# Side-chain changes in a nanobody against tRNA pseudouridine synthase A

The site on this Synergistales tRNA pseudouridine synthase A posed a problem of mixed chemistry. Arginines and acidic side chains shared a surface with aromatic rings, prolines and exposed backbone, so a nanobody had to reconcile charge with shape across several loops and strands. Every structure and outcome here came from a prediction model, and none from an experiment.

Target sequence: MARYAMQVSYKGKDFSGWQKQPNSRTVQGVLESALELLAGHPVTVYGAGRTDKGVHALGQVASFDLNRHWAPEKLLLAVNAHLPKDVRVMRMRYVDNSFHARYSALWREYVYFIWTGRVCFPHFSDYVWHRKQKWDISKARRACKLFWGTKDYRAFCRKSECPPSAFRTIHKAEVFSRGDLVWFRVRGDSFLTNMVRIMVGTLDYICTGKKDIDYLEELLQGKAERPDAGPTAPADGLFFWRVGYPWSLW

Starting nanobody: QVQLQESGGGLVQAGGSLRLSCAASGSISSFFRVDWDRQAPGKQRELVATILFAGITAYADSVKGRFTISRDNAKNTVYLQMNSLKPEDTAVYYCNARKPRGPDDYDYYWGQGTQVTVSS

The predicted pose of the binder on its target:
Amino acid sequence: MARYAMQVSYKGKDFSGWQKQPNSRTVQGVLESALELLAGHPVTVYGAGRTDKGVHALGQVASFDLNRHWAPEKLLLAVNAHLPKDVRVMRMRYVDNSFHARYSALWREYVYFIWTGRVCFPHFSDYVWHRKQKWDISKARRACKLFWGTKDYRAFCRKSECPPSAFRTIHKAEVFSRGDLVWFRVRGDSFLTNMVRIMVGTLDYICTGKKDIDYLEELLQGKAERPDAGPTAPADGLFFWRVGYPWSLW
Amino acid sequence: QVQLQESGGGLVQAGGSLRLSCAASGSISSFFRVDWDRQAPGKQRELVATILFAGITAYADSVKGRFTISRDNAKNTVYLQMNSLKPEDTAVYYCNARKPRGPDDYDYYWGQGTQVTVSS
């Protein structure tokens, strides 16, 4: 029995998310199928975090067990040979049997890309939210500070999937811009369903003048519900960027 | 429903030590992660130390080498040993724990906090 960790990159457009489901194409599903073919036995793949339908990843981390040892470099090449073009294993290594991709993770980081120019380049169109309206970046930066810390994020969760406790800890939330490109970076312990996309949709209301910063303060006081927050921003702009562990995994 | 109660805070001179305890009203073996956070007046709550299900620990850079987190499952208690305390360690210290709630979710529990004051 050998345990592995892998870094997985994927284009989310043609997937129904990470989590395997009956009758749907999912990232977990294609990874498990490729590994089963190579291993000759069923393989369960544990991801560091779920991604919604259409959401991309650069740095998803997953762990799994094989009944026999494979050299990590050979396993990486073999798995990739059996994967569709929209999923790639970028790194592979042995890990200790106490490692679990989900439960050993200290934090997850997402980046969301917004294109604010009048016209969006076709090369970017699947990977950004095209907003023809400029964001007030100074206001965006002030608003992002309100996300920091441990707060009740119930208003930022898909209603049907919100757990009894919606408290989550955000370590940082920041906005950057260069030309017509704006991006939102958020790092937290874990995230509720649609949480980052709702955060971006809510920031868009604030940064385009539909709502003020006090609106965001009210959303974070524990009495707000999902309909009070902004829209769920398109999956196109969202990337699962990186996962933090107690030590460098790569 | 599990409740967490912190204890062991107090006033201590710089260079001194304190041991914080986070006692759970039920079994802590089901928690895959227990954290100590702290919050100083006017500052954001920050993560101080983490202990994971396999006994793996992680620390904020500001406390590495000075603080040690440990757990005793038989006593349902998590400890924070704080050595070489500095005035900037002054804060309310909170424990919080995470228990799995299905395949992709968990419940989050926290205590009421215990004050630590380090005098110069």

Residues were numbered sequentially along each chain, without an antibody numbering scheme. Each mutant was built on the working design, the best so far, and compared with it.

## Ala54→Lys and Asp104→Ser

In the binder, Ala54 of CDR2 only grazed target Ser98, while Asp104 of CDR3 formed a salt bridge with target Arg50. Binding was computed to be tighter with both changes, and this mutant became the working design.

Lys54 packed against Ser98, and Ser104 still lay against Arg50 without the charge pair. The longer lysine may have helped by reaching the surface, but the two contributions could not be separated.

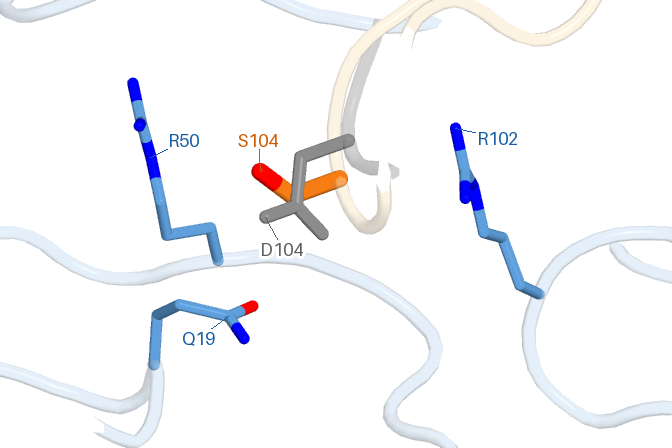
Asp104→Ser beside target Gln19, Arg50 and Arg102, with the old side chain gray, the new one orange and target residues blue. These views use one predicted model apiece and draw its polar contacts as dashes; the discussion ignores those that don't recur across predictions.

## Pro103→Tyr and Asp105→Tyr

Binder Pro103 rested on target Gln19, and both it and its CDR3 neighbour Asp105 made backbone hydrogen bonds to target Arg102. Under the double tyrosine mutant, the interaction was predicted to be disfavoured.

The backbone bonds survived, and Tyr105 added packing on target Glu161 and Pro163 and hydrogen bonds to Glu161 and Thr193. Tyr103 lost the Gln19 contact. Giving up proline's rigidity, or an acid near the target's arginines, may have outweighed the added contacts.

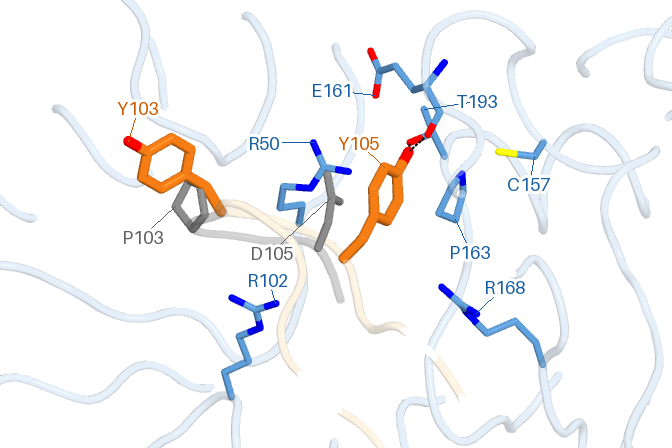
Pro103→Tyr and Asp105→Tyr with target Arg102, Glu161, Pro163 and Thr193.

## Phe53→Met and Arg101→Ile

The binder's Phe53, in CDR2, packed on target His100 and Tyr103, and its Arg101, in CDR3, lay on target Pro163. Introducing methionine and isoleucine lowered predicted binding.

Ile101 kept the proline contact, but Met53 found no stable partner. A flexible chain was probably a poor substitute for a flat ring against those target rings, although the lost arginine could also have mattered.

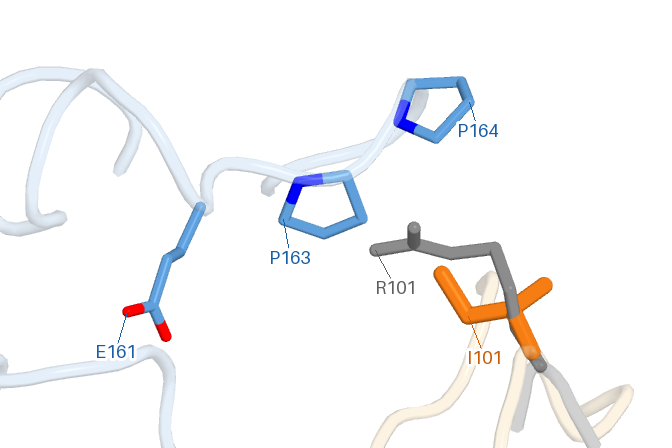
Arg101→Ile near target Glu161, Pro163 and Pro164.

## Tyr106→Trp and Tyr108→Asn

In CDR3, binder Tyr106 lay against target Arg102 and Ser190, and binder Tyr108 against target Arg168. This mutant was modelled as a far worse binder than the working design.

Trp106 kept its partners and hydrogen-bonded to Ser190, whereas Asn108 merely brushed target Ser165, Phe167 and Arg168. Binder Arg33 also lost its salt bridge to target Asp189. Extra bulk at 106 or the missing ring at 108 could have unsettled this region.

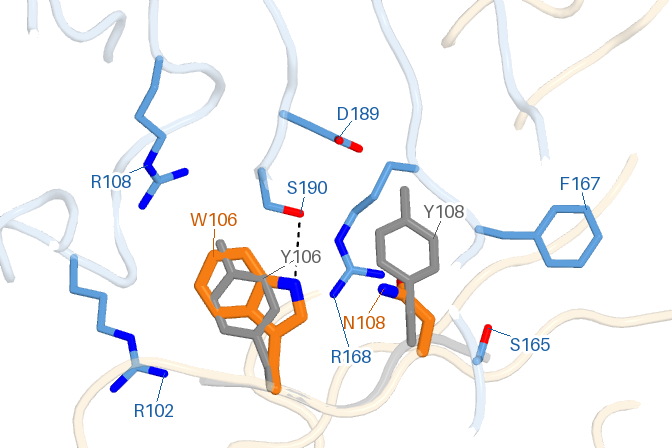
Tyr106→Trp and Tyr108→Asn with target Arg102, Phe167, Arg168, Asp189 and Ser190.

## Ser104→Glu

Binder Ser104 sat against target Arg50. Checked in silico, glutamate in its place looked like a downgrade.

Glu104 formed a salt bridge with Arg50, but the backbone hydrogen bond between binder Gly102 and target Arg102 disappeared. An exposed charge pair often gains little over solvation by water, and this one may have come at the expense of the loop's fit.

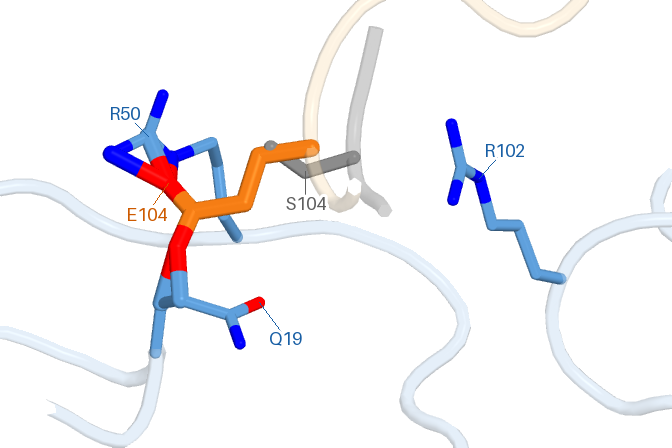
Ser104→Glu beside target Gln19, Arg50 and Arg102.

## Phe53→Leu and Arg101→Met

Binder Phe53 again started on target His100 and Tyr103, and binder Arg101 on target Pro163. The computed result for leucine and methionine was weaker binding.

Leu53 held no lasting contact, and Met101 shifted to target Pro164. Binder Arg33 lost its salt bridge, and binder Leu52 left target Leu106. Hydrophobicity alone seemed insufficient at 53, though this pair did not isolate that position.

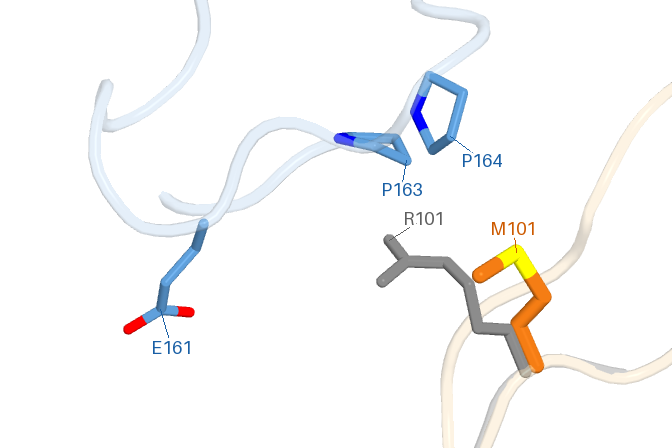
Arg101→Met near target Glu161, Pro163 and Pro164.

## Arg33→Tyr

Binder Arg33, in CDR1, hydrogen-bonded to the backbone of target Ala105 and Leu106 and paired with target Asp189, despite lying near the like charge of target Arg108. With tyrosine there, the interaction was predicted to be strongly disfavoured.

The model could no longer place the nanobody with confidence, so no new contacts could be assigned. Arginine can donate hydrogen bonds to backbone carbonyls while pairing with a carboxylate, a combined role that tyrosine presumably could not fill.

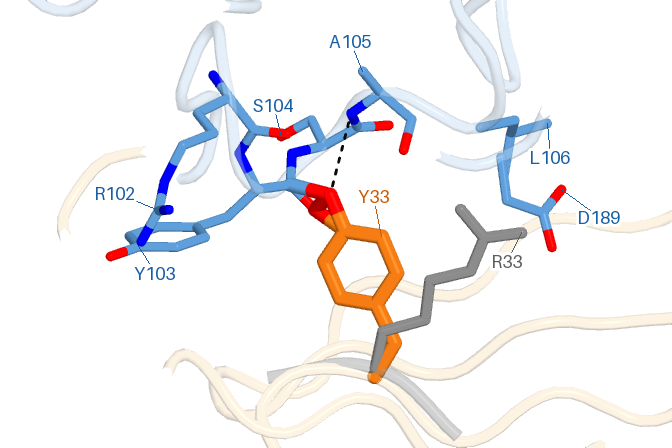
Arg33→Tyr with target Ala105, Leu106 and Asp189.

## Tyr106→Asp

The ring of binder Tyr106 packed on target Arg102 and Ser190. Introducing aspartate raised predicted binding, and the change was carried into the working design.

Asp106 replaced that packing with a salt bridge to Arg102. A short acid apparently suited this arginine better than an aromatic ring did.

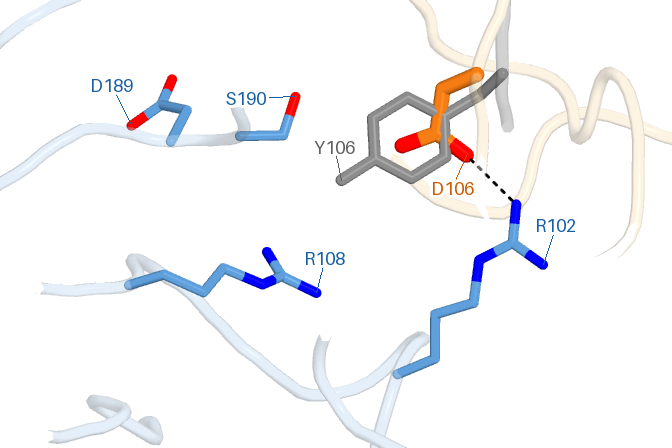
Tyr106→Asp with target Arg102, Arg108, Asp189 and Ser190.

## Asp106→Gly

Binder Asp106 was now paired with target Arg102. The glycine mutant was predicted to be a worse binder than the working design.

Gly106 made only glancing contact with target Arg102 and Arg168. This suggested that the carboxylate itself was useful, beyond any benefit of removing the tyrosine, although glycine may also have loosened the loop.

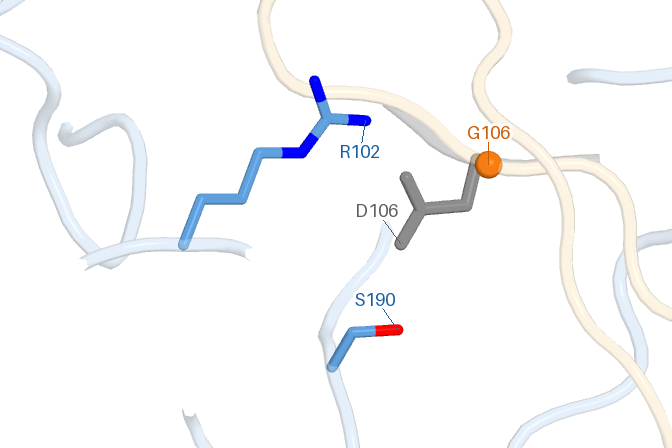
Asp106→Gly beside target Arg102 and Ser190.

## Phe32→Trp and Phe53→Lys

Binder Phe32, in CDR1, and binder Phe53 both touched target Tyr103, with Phe53 also covering target His100. In silico, the pair of changes looked like a step down.

Trp32 stayed on Tyr103, but Lys53 made no persistent contact. Binder Lys54 gained a hydrogen bond to the backbone of target Asn97 while approaching the like charge of target Arg3. Binder Leu52 left target Leu106 and Pro246, and the Arg33 salt bridge went too. Either change might have displaced the binder from its earlier seating.

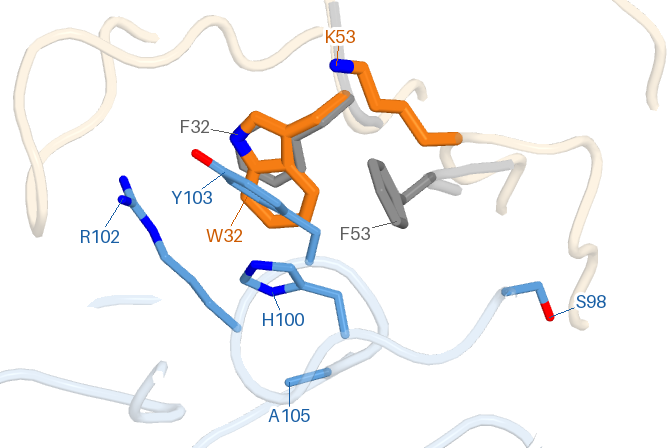
Phe32→Trp and Phe53→Lys with target Ser98, His100 and Tyr103.

## Phe32→Leu

Binder Phe32 packed against the ring of target Tyr103. Binding was computed to be much weaker with leucine.

Leu32 still touched Tyr103, but binder Pro100 no longer did. The phenylalanine may have organized a small cluster joining CDR1, CDR3 and the target ring, which a branched side chain could not support. The contacts only partly explained so large a loss.

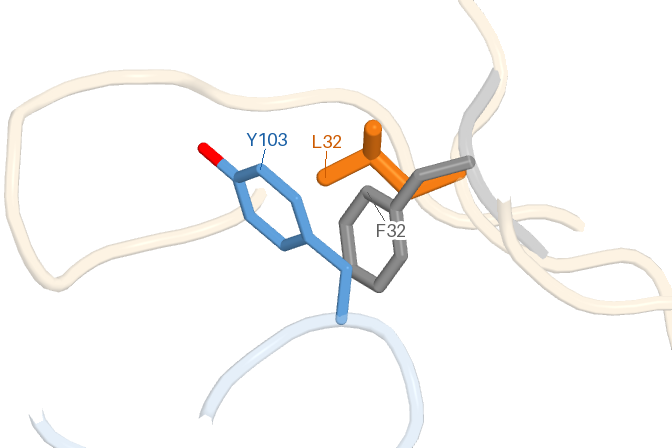
Phe32→Leu against target Tyr103.

## Ser104→Gly

In the working design, binder Ser104 both packed on and hydrogen-bonded to target Arg50. Under the glycine mutant, the predicted interaction was essentially unaffected, and serine was retained.

Gly104 only skimmed target Arg50 and Arg102, and binder Pro103 lost its backbone hydrogen bond to Arg102. The serine's contacts therefore seemed to contribute little, with smallness perhaps mattering more than the hydroxyl.

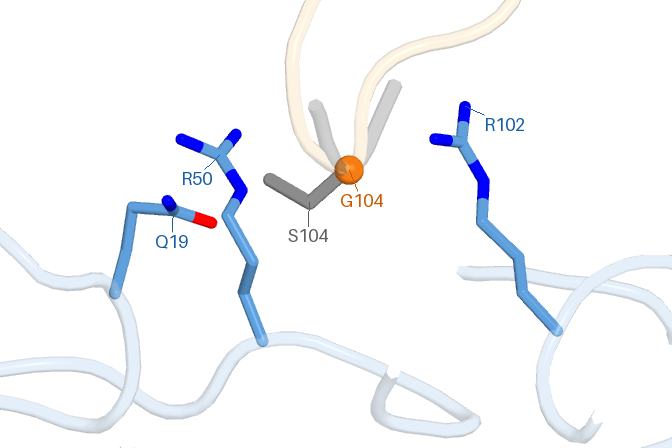
Ser104→Gly beside target Gln19, Arg50 and Arg102.

## Phe53→Ser and Ser104→Asp

Binder Phe53 covered target His100 and Tyr103, and binder Ser104 hydrogen-bonded to target Arg50. Introducing serine at 53 and the original aspartate at 104 reduced predicted binding.

Asp104 restored the salt bridge to Arg50, while Ser53 had no steady partner. The binder's framework gained contacts with target Gly149, His171 and Lys172, but its Leu52 left target Leu106 and Pro246, and its Arg33 salt bridge was lost. Either the missing ring or the returning acid could have been responsible.

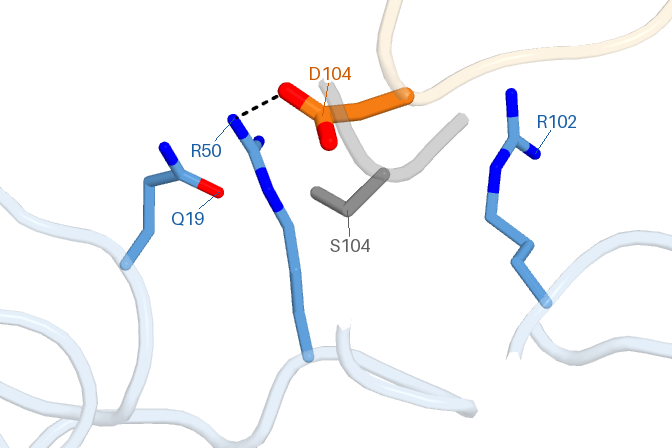
Ser104→Asp beside target Gln19, Arg50 and Arg102.

## Thr50→Asp and Arg101→Tyr

Binder Thr50, in CDR2, was only just in contact with target Leu106, and binder Arg101 lay on target Pro163. The mutant was modelled as a much poorer binder than the working design.

Tyr101 spread over target Pro163 and Pro164, Asp50 remained at the edge of Leu106, and binder Arg33 lost its pairing with target Asp189. A carboxylate beside a leucine may have been costly to desolvate, but both changes also made the binder more negative, and neither was tested alone.

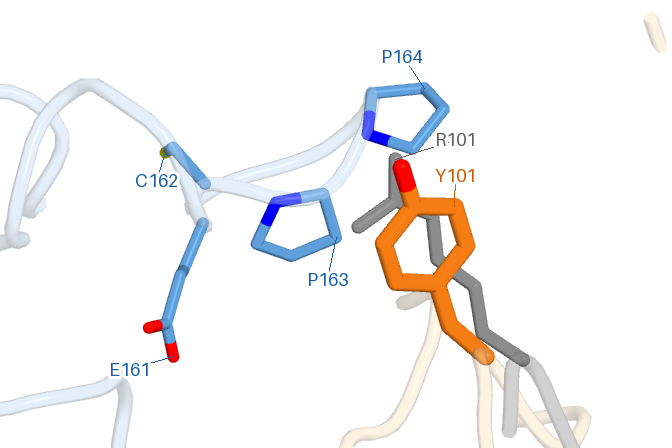
Arg101→Tyr with target Glu161, Cys162, Pro163 and Pro164.

## Phe53→Tyr and Ala58→Val

In CDR2, binder Phe53 lay on target His100 and Tyr103, and binder Ala58 on target Pro246. Checked in silico, this mutant looked like an upgrade, and it became the working design.

Tyr53 kept both ring contacts and extended to target Ser98, while Val58 stayed on Pro246. Binder Ser104 gained a hydrogen bond to target Gln19, although binder Leu52 left target Ser104 and binder Ile56 left Ser98. A longer aromatic side chain or a fuller fit against the proline could have supplied the gain.

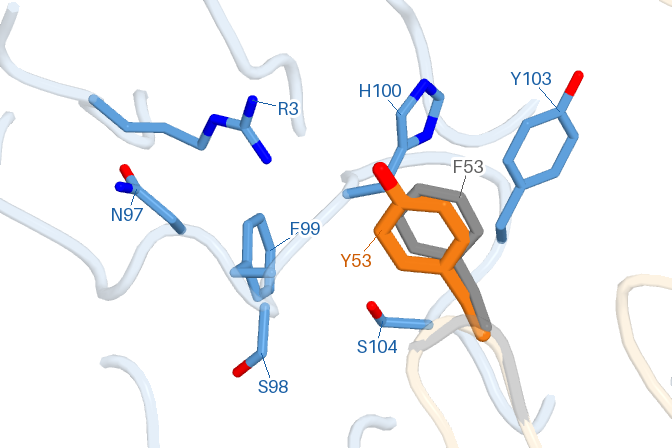
Phe53→Tyr with target Ser98, His100 and Tyr103.

## Asp35→Phe and Tyr53→Leu

Binder Asp35, in CDR1, sat near the like charge of target Asp189, and binder Tyr53 spanned target Ser98, His100 and Tyr103. The computed binding of this mutant was far weaker.

Phe35 hardly reached Asp189, and Leu53 kept only a faint contact with Tyr103. Binder Arg33 lost its salt bridge and its hydrogen bond to target Ala105. Any relief of repulsion was apparently outweighed by the lost ring at 53, by disturbance of Arg33, or by both.

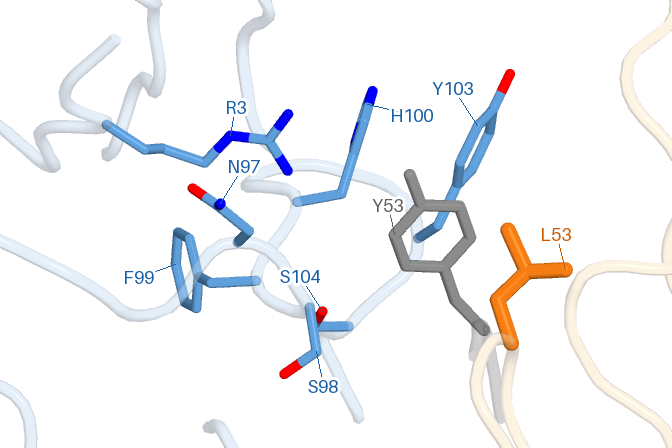
Tyr53→Leu with target Ser98, His100 and Tyr103.

## What the predictions favoured at this site

The best design carried Ala54→Lys, Asp104→Ser, Tyr106→Asp, Phe53→Tyr and Ala58→Val. It was predicted to bind far better than the starting nanobody, with a confidently modelled interface.

Final nanobody: QVQLQESGGGLVQAGGSLRLSCAASGSISSFFRVDWDRQAPGKQRELVATILYKGITVYADSVKGRFTISRDNAKNTVYLQMNSLKPEDTAVYYCNARKPRGPSDDDYYWGQGTQVTVSS

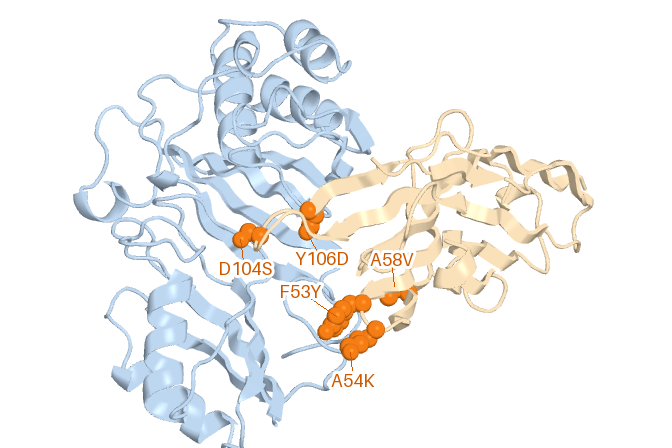
The whole final complex, with the target pale blue, the binder pale orange and side chains that differ from the start as orange spheres.

The predictions favoured arginine at binder position 33, bridging target Asp189 and the backbone of Ala105 and Leu106. They also favoured aromatic rings around target Tyr103, with phenylalanine at binder 32 and tyrosine or phenylalanine at 53, though 53 was never changed alone. Binder Leu52, Ile56 and Val58 supplied nonpolar cover for target Leu106, Pro246 and Trp247, and Lys54 rested on target Ser98.

In CDR3, the preference was for aspartate at 106, facing target Arg102, and a small neutral residue at 104, beside target Arg50. Binder Pro103 and Asp105 held backbone hydrogen bonds to Arg102, while Arg101 and Tyr108 packed on target Pro163 and Arg168. Replacements of these four fared worse, but only in paired changes.

The predictions argued against leucine at binder 32, glutamate at 104, non-aromatic side chains at 53 and, less directly, an acid at 50. Added contacts were no guarantee of tighter predicted binding, and every mutant that lost the salt bridge from binder Arg33 to target Asp189 fell behind the working design.